Side-chain edits to a minibinder against a bacterial DUF2147 protein

A tryptophan on one strand of the target, a bacterial DUF2147 domain-containing protein, was the most distinctive residue of the site. Aromatic and aliphatic neighbours joined it in a hydrophobic patch, beside a loop rich in aspartate and lysine.

Target sequence: MYKQIFMTLIFSVFFGFISRAQQAAIIGKWKTPDKDIIEFYAEGAVFTARQISAETEKDKGNNNKIIAKELKLTAAKVFEGIVIDPKDNKTYHGRFTVNGADTELNLKVKWGILSFNETWTRVN

Starting minibinder, 73 residues long: SPAIKIHMPDHLLGIARRRIVEVIEQRLAELAGDEAAQLRFLDEPERSGREAGLLDANLYEVIQVARRLVRAQ

Co-folded model of the target and the binder:
Amino acid sequence: MYKQIFMTLIFSVFFGFISRAQQAAIIGKWKTPDKDIIEFYAEGAVFTARQISAETEKDKGNNNKIIAKELKLTAAKVFEGIVIDPKDNKTYHGRFTVNGADTELNLKVKWGILSFNETWTRVN
Amino acid sequence: SPAIKIHMPDHLLGIARRRIVEVIEQRLAELAGDEAAQLRFLDEPERSGREAGLLDANLYEVIQVARRLVRAQ
Repeated sequence: MYKQIFMTLIFSVFFGFISRAQQAAIIGKWKTPDKDIIEFYAEGAVFTARQISAETEKDKGNNNKIIAKELKLTAAKVFEGIVIDPKDNKTYHGRFTVNGADTELNLKVKWGILSFNETWTRVN
Repeated sequence: SPAIKIHMPDHLLGIARRRIVEVIEQRLAELAGDEAAQLRFLDEPERSGREAGLLDANLYEVIQVARRLVRAQ
């Protein structure tokens, strides 16, 4: 009996480490092509992103705005949820993909058969 | 022929919609020389935007401007 309980606990700990590593891939600060800094963080079972700084004074007005919410891991290093345009507050479905080296974050926004994407770089 | 550029005042579109306008411009450039294909293509962002609830009056006007520019080339 205790042998099966022990093996189950070891397996559960191993799965927990893998799951946290995949979820941790998006956490942190990322720089957009416009040089805004976006921070991703866990909020319960989902991830949220907020603009924390901007290069221009005009864009600093978007600081502290939530720009992505309800992000969930849907595949290895792939997170999907709601993207919010800070300028007009319209929402979109977004897919964020972290690269193998954890140095780039690709945002894809879909518009029916059209889409655009944008690559953000990790900031330390 | 010159590339089609869709000019809108900055306050009429958010960041994501301006990027979709850039995608439309790129697709029209890929179809340069084929007006029928360009006009047929422009039905797609209108339909897709409406189905997704993302087609407001400003974006609809962008698509209409694009149609006028295509017809004028």

All structures and outcomes here were computed, with no affinity measurement behind any of them. In the starting model, binder residues from Asp10 to Ala16 made backbone hydrogen bonds to the target's Asp85, Lys87 and Asp88. The binder's three helices and a loop covered the target's Tyr92, Trp111, Leu114 and Phe116. Each candidate was made from the incumbent, the best design up to that point, and compared with it.

The first candidate carried R19V in helix 1, where the arginine had formed salt bridges with the target's Asp34 and Glu118 and rested against its Phe116. It was expected to be a much weaker binder and was set aside. No reliable binding pose emerged, but valine has neither the charge nor the reach to replace those salt bridges, which probably accounted for the loss.

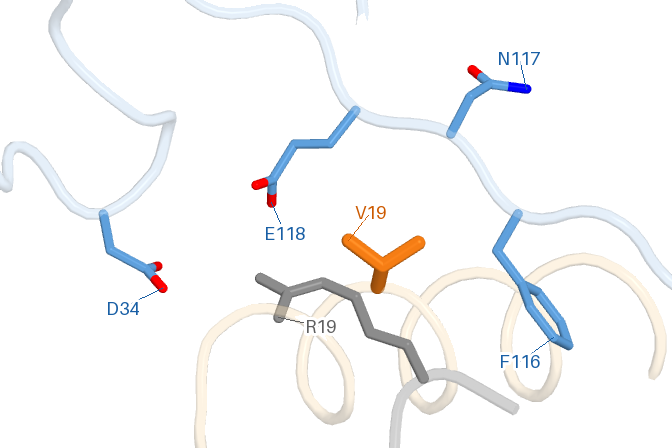
R19V near the target's Asp34, Phe116, Asn117 and Glu118, with the old side chain gray, the new one orange and target residues blue. Dashes in these pictures mark polar contacts in a single prediction; the discussion ignores those that don't recur across predictions.

G14N+A16W altered the entry to helix 1. The backbone of loop residue Gly14 had hydrogen-bonded to the target's Asp88, while Ala16 had bonded through its backbone to the target's Asp85 and touched Tyr92 and Phe116. The prediction was for a weaker binder, so the starting design stayed. The candidate's placement on the target was uncertain. Tryptophan may have been too large for the alanine's space, though the two edits could not be separated.

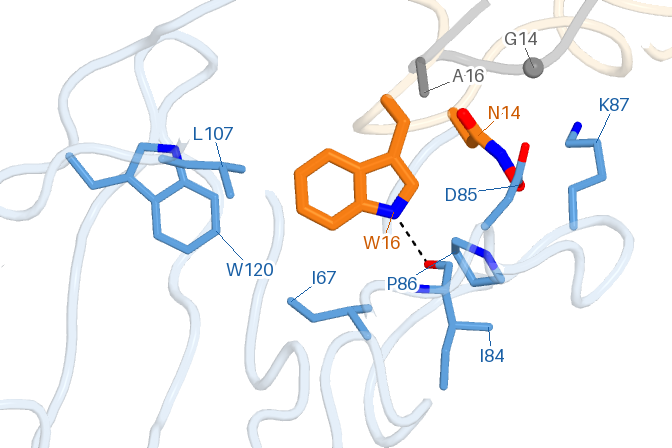
G14N+A16W, with target residues including Ile84, Asp85, Pro86, Lys87 and Trp120.

In helix 3, L59F replaced a leucine that lay against the target's Trp111. A much weaker binder was expected, and the edit was dropped. With no dependable pose, the reason could only be inferred: a rigid phenyl ring may not have fitted where the leucine met the indole.

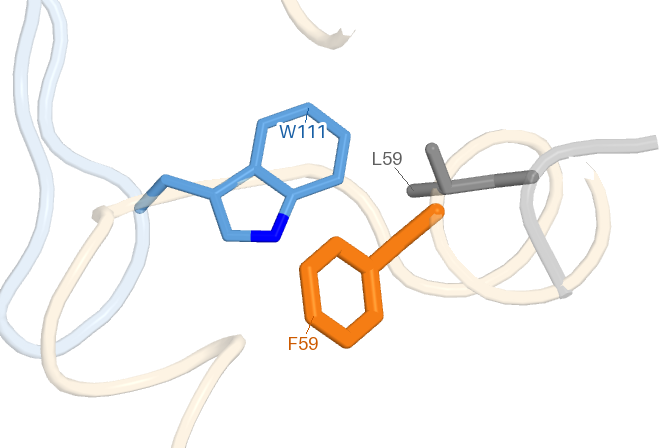
L59F laid onto the earlier design's pose, beside the target's Trp111.

R17L changed a helix 1 arginine that touched the target's Lys90, placing like charges close together. This candidate was expected to be a much stronger binder and became the incumbent. Leu17 packed against the target's Trp111. Elsewhere on the binder, Leu55 gained contact with that tryptophan, Leu54 made a backbone hydrogen bond to it, and Ser48 reached the target's Ile113. Relief of the charge repulsion probably let the binder settle closer onto the hydrophobic patch.

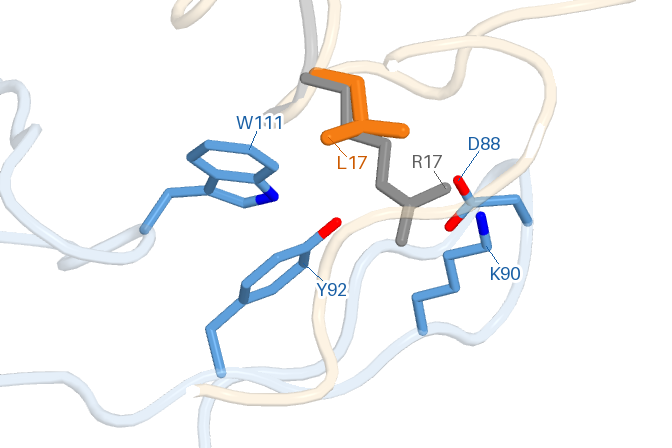
R17L among the target's Asp88, Lys90, Tyr92 and Trp111.

Next came G14E, at the loop glycine whose backbone bonded to the target's Asp88. It was predicted to bind much more weakly than the incumbent and gave no trustworthy pose. A carboxylate near the target's Asp85 and Asp88 could have been repelled, and the turn may also have needed backbone angles that suit glycine best.

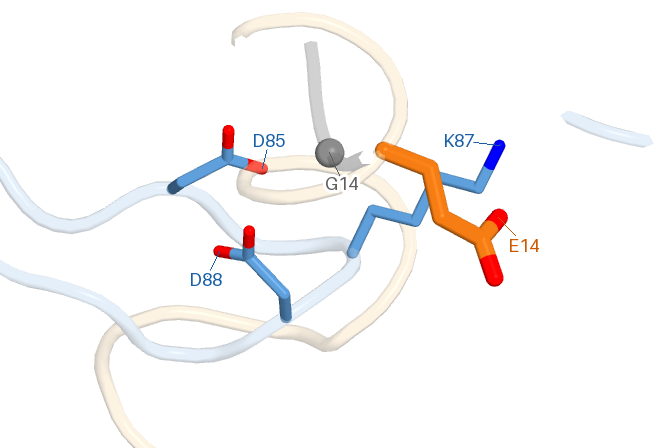
G14E superimposed on the earlier design's pose, with the target's Asp85, Lys87 and Asp88.

F41W enlarged a helix 2 ring that sat on the target's Leu114. The result was expected to be a much weaker binder. Trp41 still touched Leu114, the binder's Asp10 gained a salt bridge to the target's Lys87, and its Ile20 met the target's Ser115. However, the binder lost the Leu54 backbone hydrogen bond and the Leu55 packing at the target's Trp111. The larger ring may have levered that binder loop away from the tryptophan.

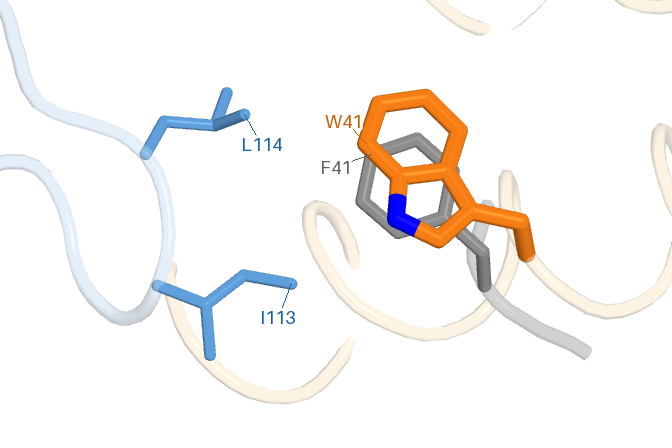
F41W beside the target's Ile113 and Leu114.

G14H+R19Y replaced both the glycine bonded to the target's Asp88 and the arginine that lay on the target's Phe116 and paired with Glu118. Predicted binding was much weaker, and the complex could not be modelled with confidence. Neither edit could be blamed alone, but the result agreed with the earlier losses at both positions. Tyrosine could not supply the salt bridge, and histidine may have strained the turn.

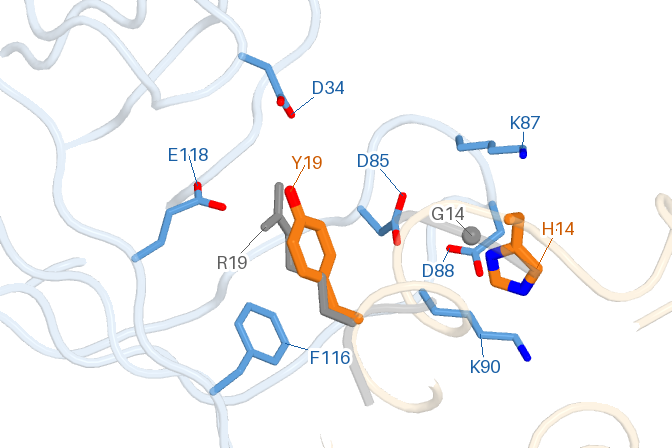
G14H+R19Y laid onto the earlier design's pose, with target residues including Asp34, Asp88, Phe116 and Glu118.

I15E+L59F paired edits in helices 1 and 3. Ile15 had made a backbone hydrogen bond to the target's Asp85 and leaned on its Pro86 and Lys87, while Leu59 had touched its Trp111. This candidate was expected to be a much weaker binder, and no convincing pose was found. Because L59F had already been costly alone, the result said little about the glutamate, although nearby target aspartates might have repelled it.

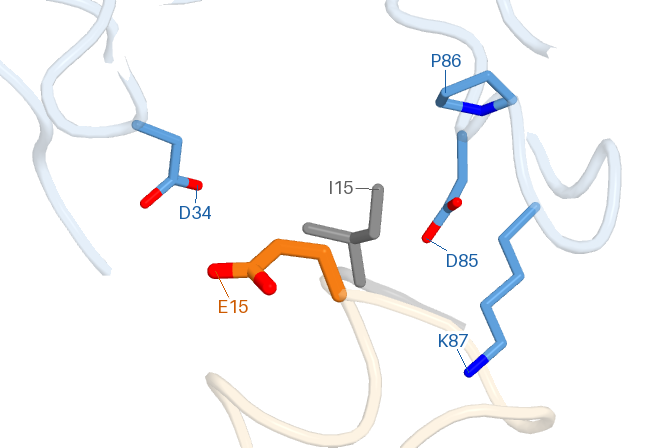
I15E overlaid on the earlier design's pose, near the target's Asp34, Asp85, Pro86 and Lys87.

P45V exchanged a proline within helix 2 that contacted the target's Leu114. A stronger binder was predicted, and the edit joined R17L in the incumbent. Val45 kept the Leu114 contact and also reached the target's Trp111. Bridging those hydrophobic side chains probably helped, and restoring the backbone NH that proline lacks may have steadied the helix.

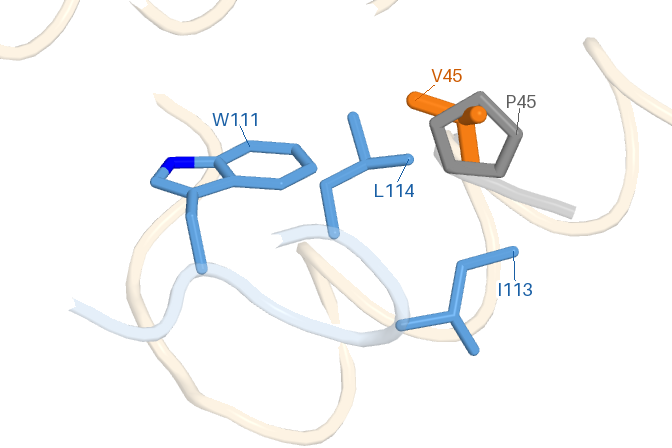
P45V with the target's Trp111, Ile113 and Leu114.

L54I moved the branch point of a loop leucine that packed against the target's Tyr92 and Trp111 and hydrogen-bonded to the latter through its backbone. The isomer was expected to be a much weaker binder. Ile54 retained only the packing on Trp111. The binder also lost the bonds from Gly14 to the target's Asp88 and from Arg19 to the target's Asn117 backbone, along with Ile20's contact with the target's Phe116. New links from the binder's His11 and Arg18 to the target's Lys87 and Asp34, respectively, did not compensate. Branching next to the backbone may have reshaped the loop and shifted the whole binder.

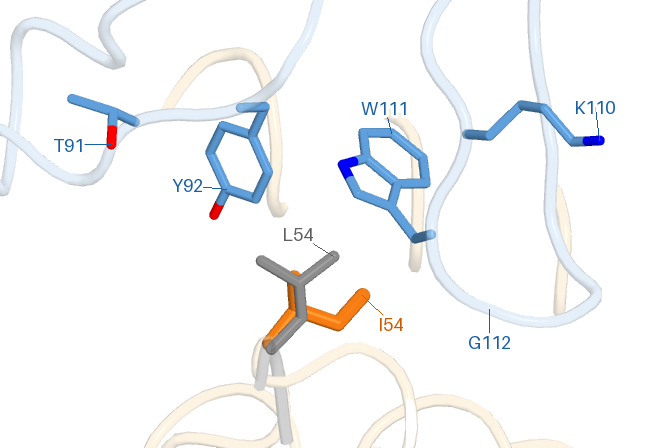
L54I near the target's Thr91, Tyr92, Lys110, Trp111 and Gly112.

At the start of helix 1, I15R replaced the isoleucine that touched the target's Pro86 and bonded through its backbone to Asp85. The candidate came out as a weaker predicted binder and was not kept. Arg15 preserved the backbone bond, hydrogen-bonded to the target's Thr32 and formed salt bridges with its Asp34, Asp36 and Glu118. But the Pro86 contact and the binder's Gly14 bond to the target's Asp88 disappeared, and the binder's Asp56 came close to that same aspartate. Exposed salt bridges often repay little of their desolvation cost, and these apparently did not offset the disturbance.

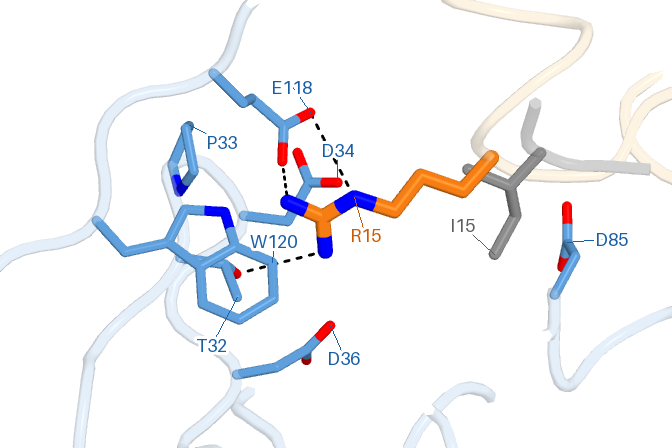
I15R with target residues including Thr32, Asp34, Asp36, Asp85 and Glu118.

I20G removed a helix 1 side chain that spanned the target's Trp111, Leu114 and Phe116. Binding was expected to be much weaker. Gly20 only grazed Trp111, and the binder's Gly14, Ala16 and Val23 lost their respective contacts with the target's Asp88, Phe116 and Leu114. Although helix 2 gained contacts with the target's Ile113, the edit probably left a cavity in the middle of the interface, and glycine may have loosened helix 1 as well.

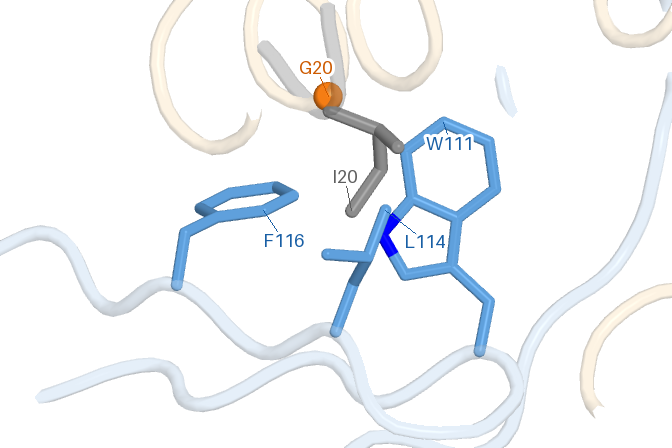
I20G facing the target's Trp111, Leu114 and Phe116.

L54Q put an amide in place of the loop leucine lying on the target's Tyr92 and Trp111. It was expected to bind about as well as the incumbent, which stayed. Gln54 gave up Tyr92 but kept both the packing and the backbone bond at Trp111, and it added hydrogen bonds to the backbone of the target's Lys110 and Gly112. Set beside L54I, this suggested that shape mattered more than hydrophobicity here, since leucine and glutamine are both unbranched at the beta carbon.

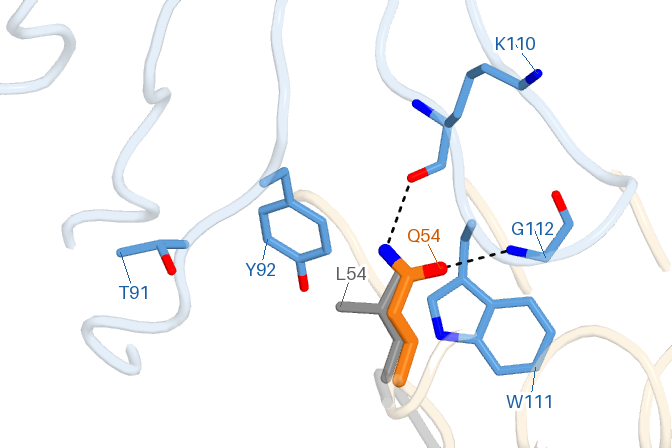
L54Q near the target's Thr91, Tyr92, Lys110, Trp111 and Gly112.

L17Q+L59M changed two binder leucines. By then Leu17 only brushed the target's Asp85, Lys90, Tyr92 and Trp111, while Leu59 still packed against Trp111. The pair was expected to give a stronger binder, and both edits entered the incumbent. Gln17 lay against the target's Lys90 and Met59 against Trp111, though the binder's Leu54 lost its backbone bond to that tryptophan. A neutral polar residue may have suited the lysine, and flexible methionine may have fitted the indole in a way phenylalanine could not. The gain could not be assigned to either edit alone.

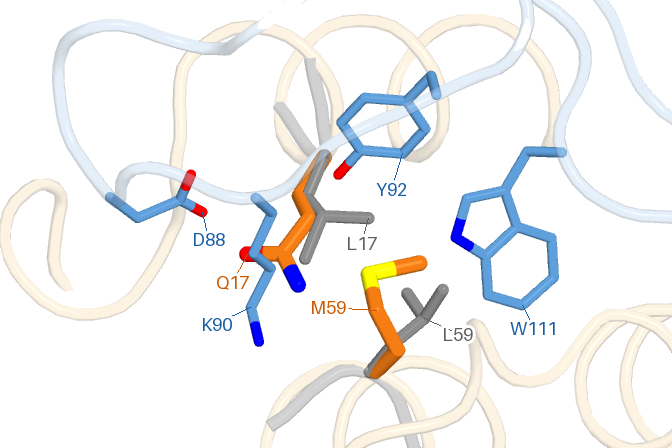
L17Q+L59M with the target's Asp88, Lys90, Tyr92 and Trp111.

Farther along helix 1, V23W replaced a valine in contact with the target's Leu114. The prediction was for a much weaker binder. Trp23 touched both Leu114 and the target's Phe116, and other contacts appeared, including a salt bridge from the binder's Arg19 to the target's Asp34. Yet the binder's Ala16 left Phe116, its Ile20 left Leu114, and Arg19 lost its bond to the target's Asn117 backbone. The indole seemed to have made its contacts by displacing the rest of the helix.

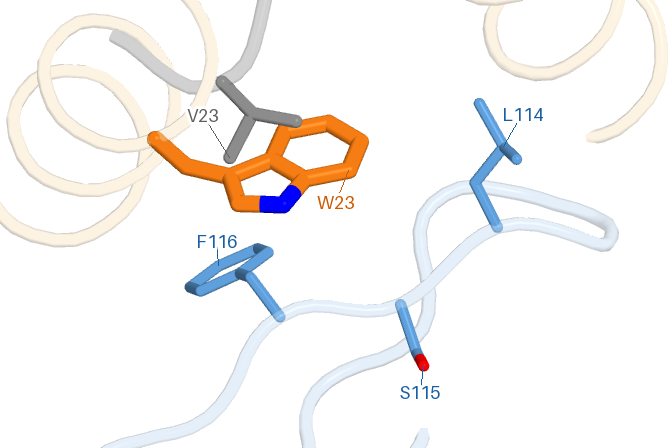
V23W beside the target's Leu114, Ser115 and Phe116.

D10G took the side chain off a loop residue whose backbone hydrogen-bonded to the target's Lys87. Expected binding was essentially unchanged, and the incumbent kept its aspartate. Gly10 made the same bond, suggesting that this position contributed chiefly through its main chain.

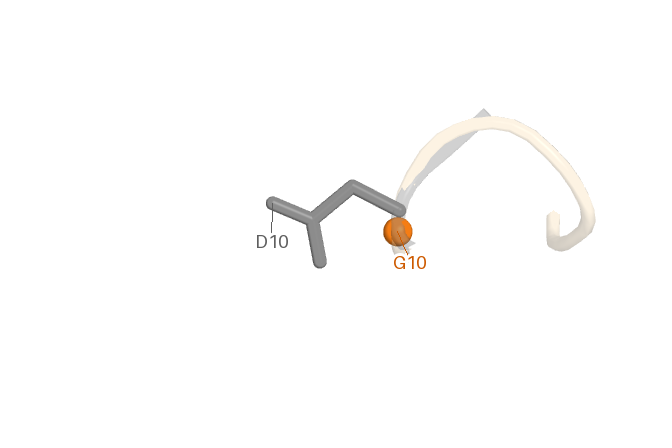
D10G, with no target residue near enough to be drawn.

Q17L+G49L returned leucine to position 17, where glutamine had touched the target's Lys90, and replaced a helix 2 glycine that skimmed the target's Trp111 and Gly112. This candidate was expected to be a much weaker binder. Leu17 scarcely reached the target's Asp85, and Leu49 found no consistent partner on the target. Despite some gains elsewhere, the binder's Leu13, Ala16 and Arg19 lost their respective contacts with the target's Lys87, Phe116 and Asn117. Since earlier incumbents had accommodated Leu17, crowding at position 49 was a plausible cause, but the reversion could also have contributed.

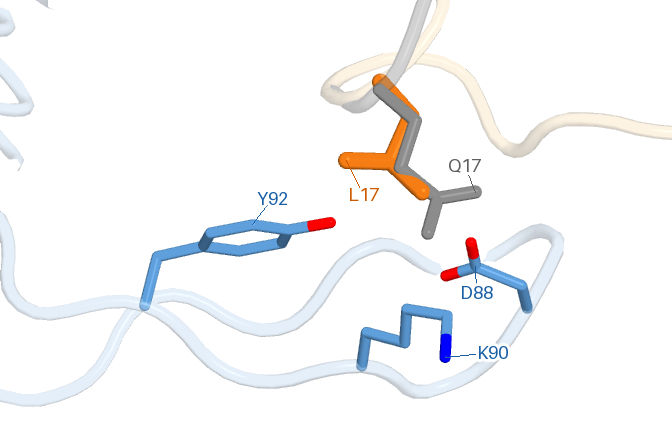
Q17L near the target's Asp88, Lys90 and Tyr92.

D56E lengthened a loop aspartate that formed a salt bridge with the target's Lys90. The candidate was expected to be neither a stronger nor a weaker binder, so the incumbent stood. Glu56 kept the salt bridge and added packing against the lysine, which suggested that the charge mattered more than the length of the side chain.

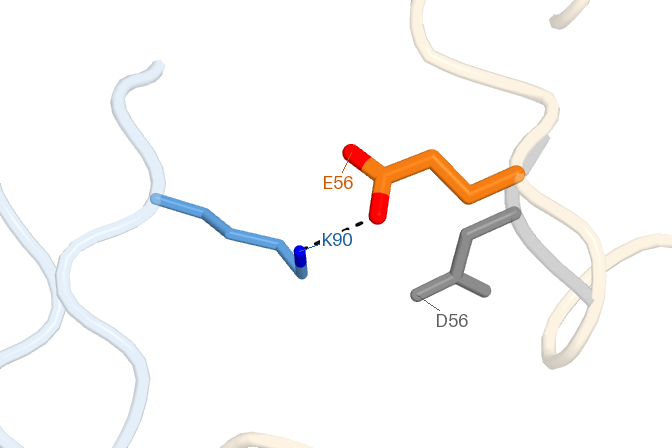
D56E beside the target's Lys90.

The best design overall was the incumbent established by L17Q+L59M. It differed from the start by R17Q+P45V+L59M, was expected to be a much stronger binder than the start, and had a confidently predicted interface.

Final sequence: SPAIKIHMPDHLLGIAQRRIVEVIEQRLAELAGDEAAQLRFLDEVERSGREAGLLDANMYEVIQVARRLVRAQ

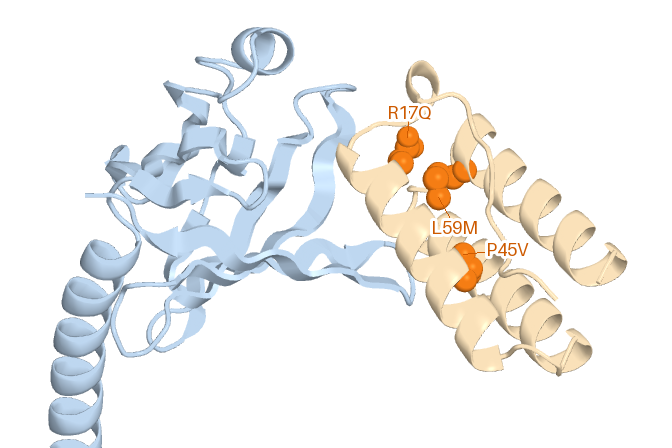
The whole final complex, with the target pale blue, the binder pale orange and the side chains that differ from the start as orange spheres.

The predictions favored a binder that covered the target's Trp111, Leu114 and Phe116 with closely fitting, mostly medium-sized hydrophobic side chains. The binder's Ile20 lay at the centre, supported by Ala16, Val23, Ile24, Phe41, Val45, Leu54, Leu55 and Met59. Position 54 accepted leucine or glutamine but not beta-branched isoleucine. Removing the side chain at 20 was disfavored, as were tryptophan at 23 or 41 and phenylalanine at 59. Small residues also looked safer at 16 and 49, though that evidence came only from paired edits.

Around the polar rim, the predictions favored keeping the binder's Gly14 and Ile15 where its backbone bonded to the target's Asp85 to Asp88 segment, and Arg19 to reach the target's Phe116, Asn117 and Glu118. Beside the target's Lys90 they preferred a neutral residue to arginine at binder position 17, while either acidic residue served at 56. Extra bulk or extra salt bridges were best avoided wherever they displaced this arrangement of backbone bonds and hydrophobic packing.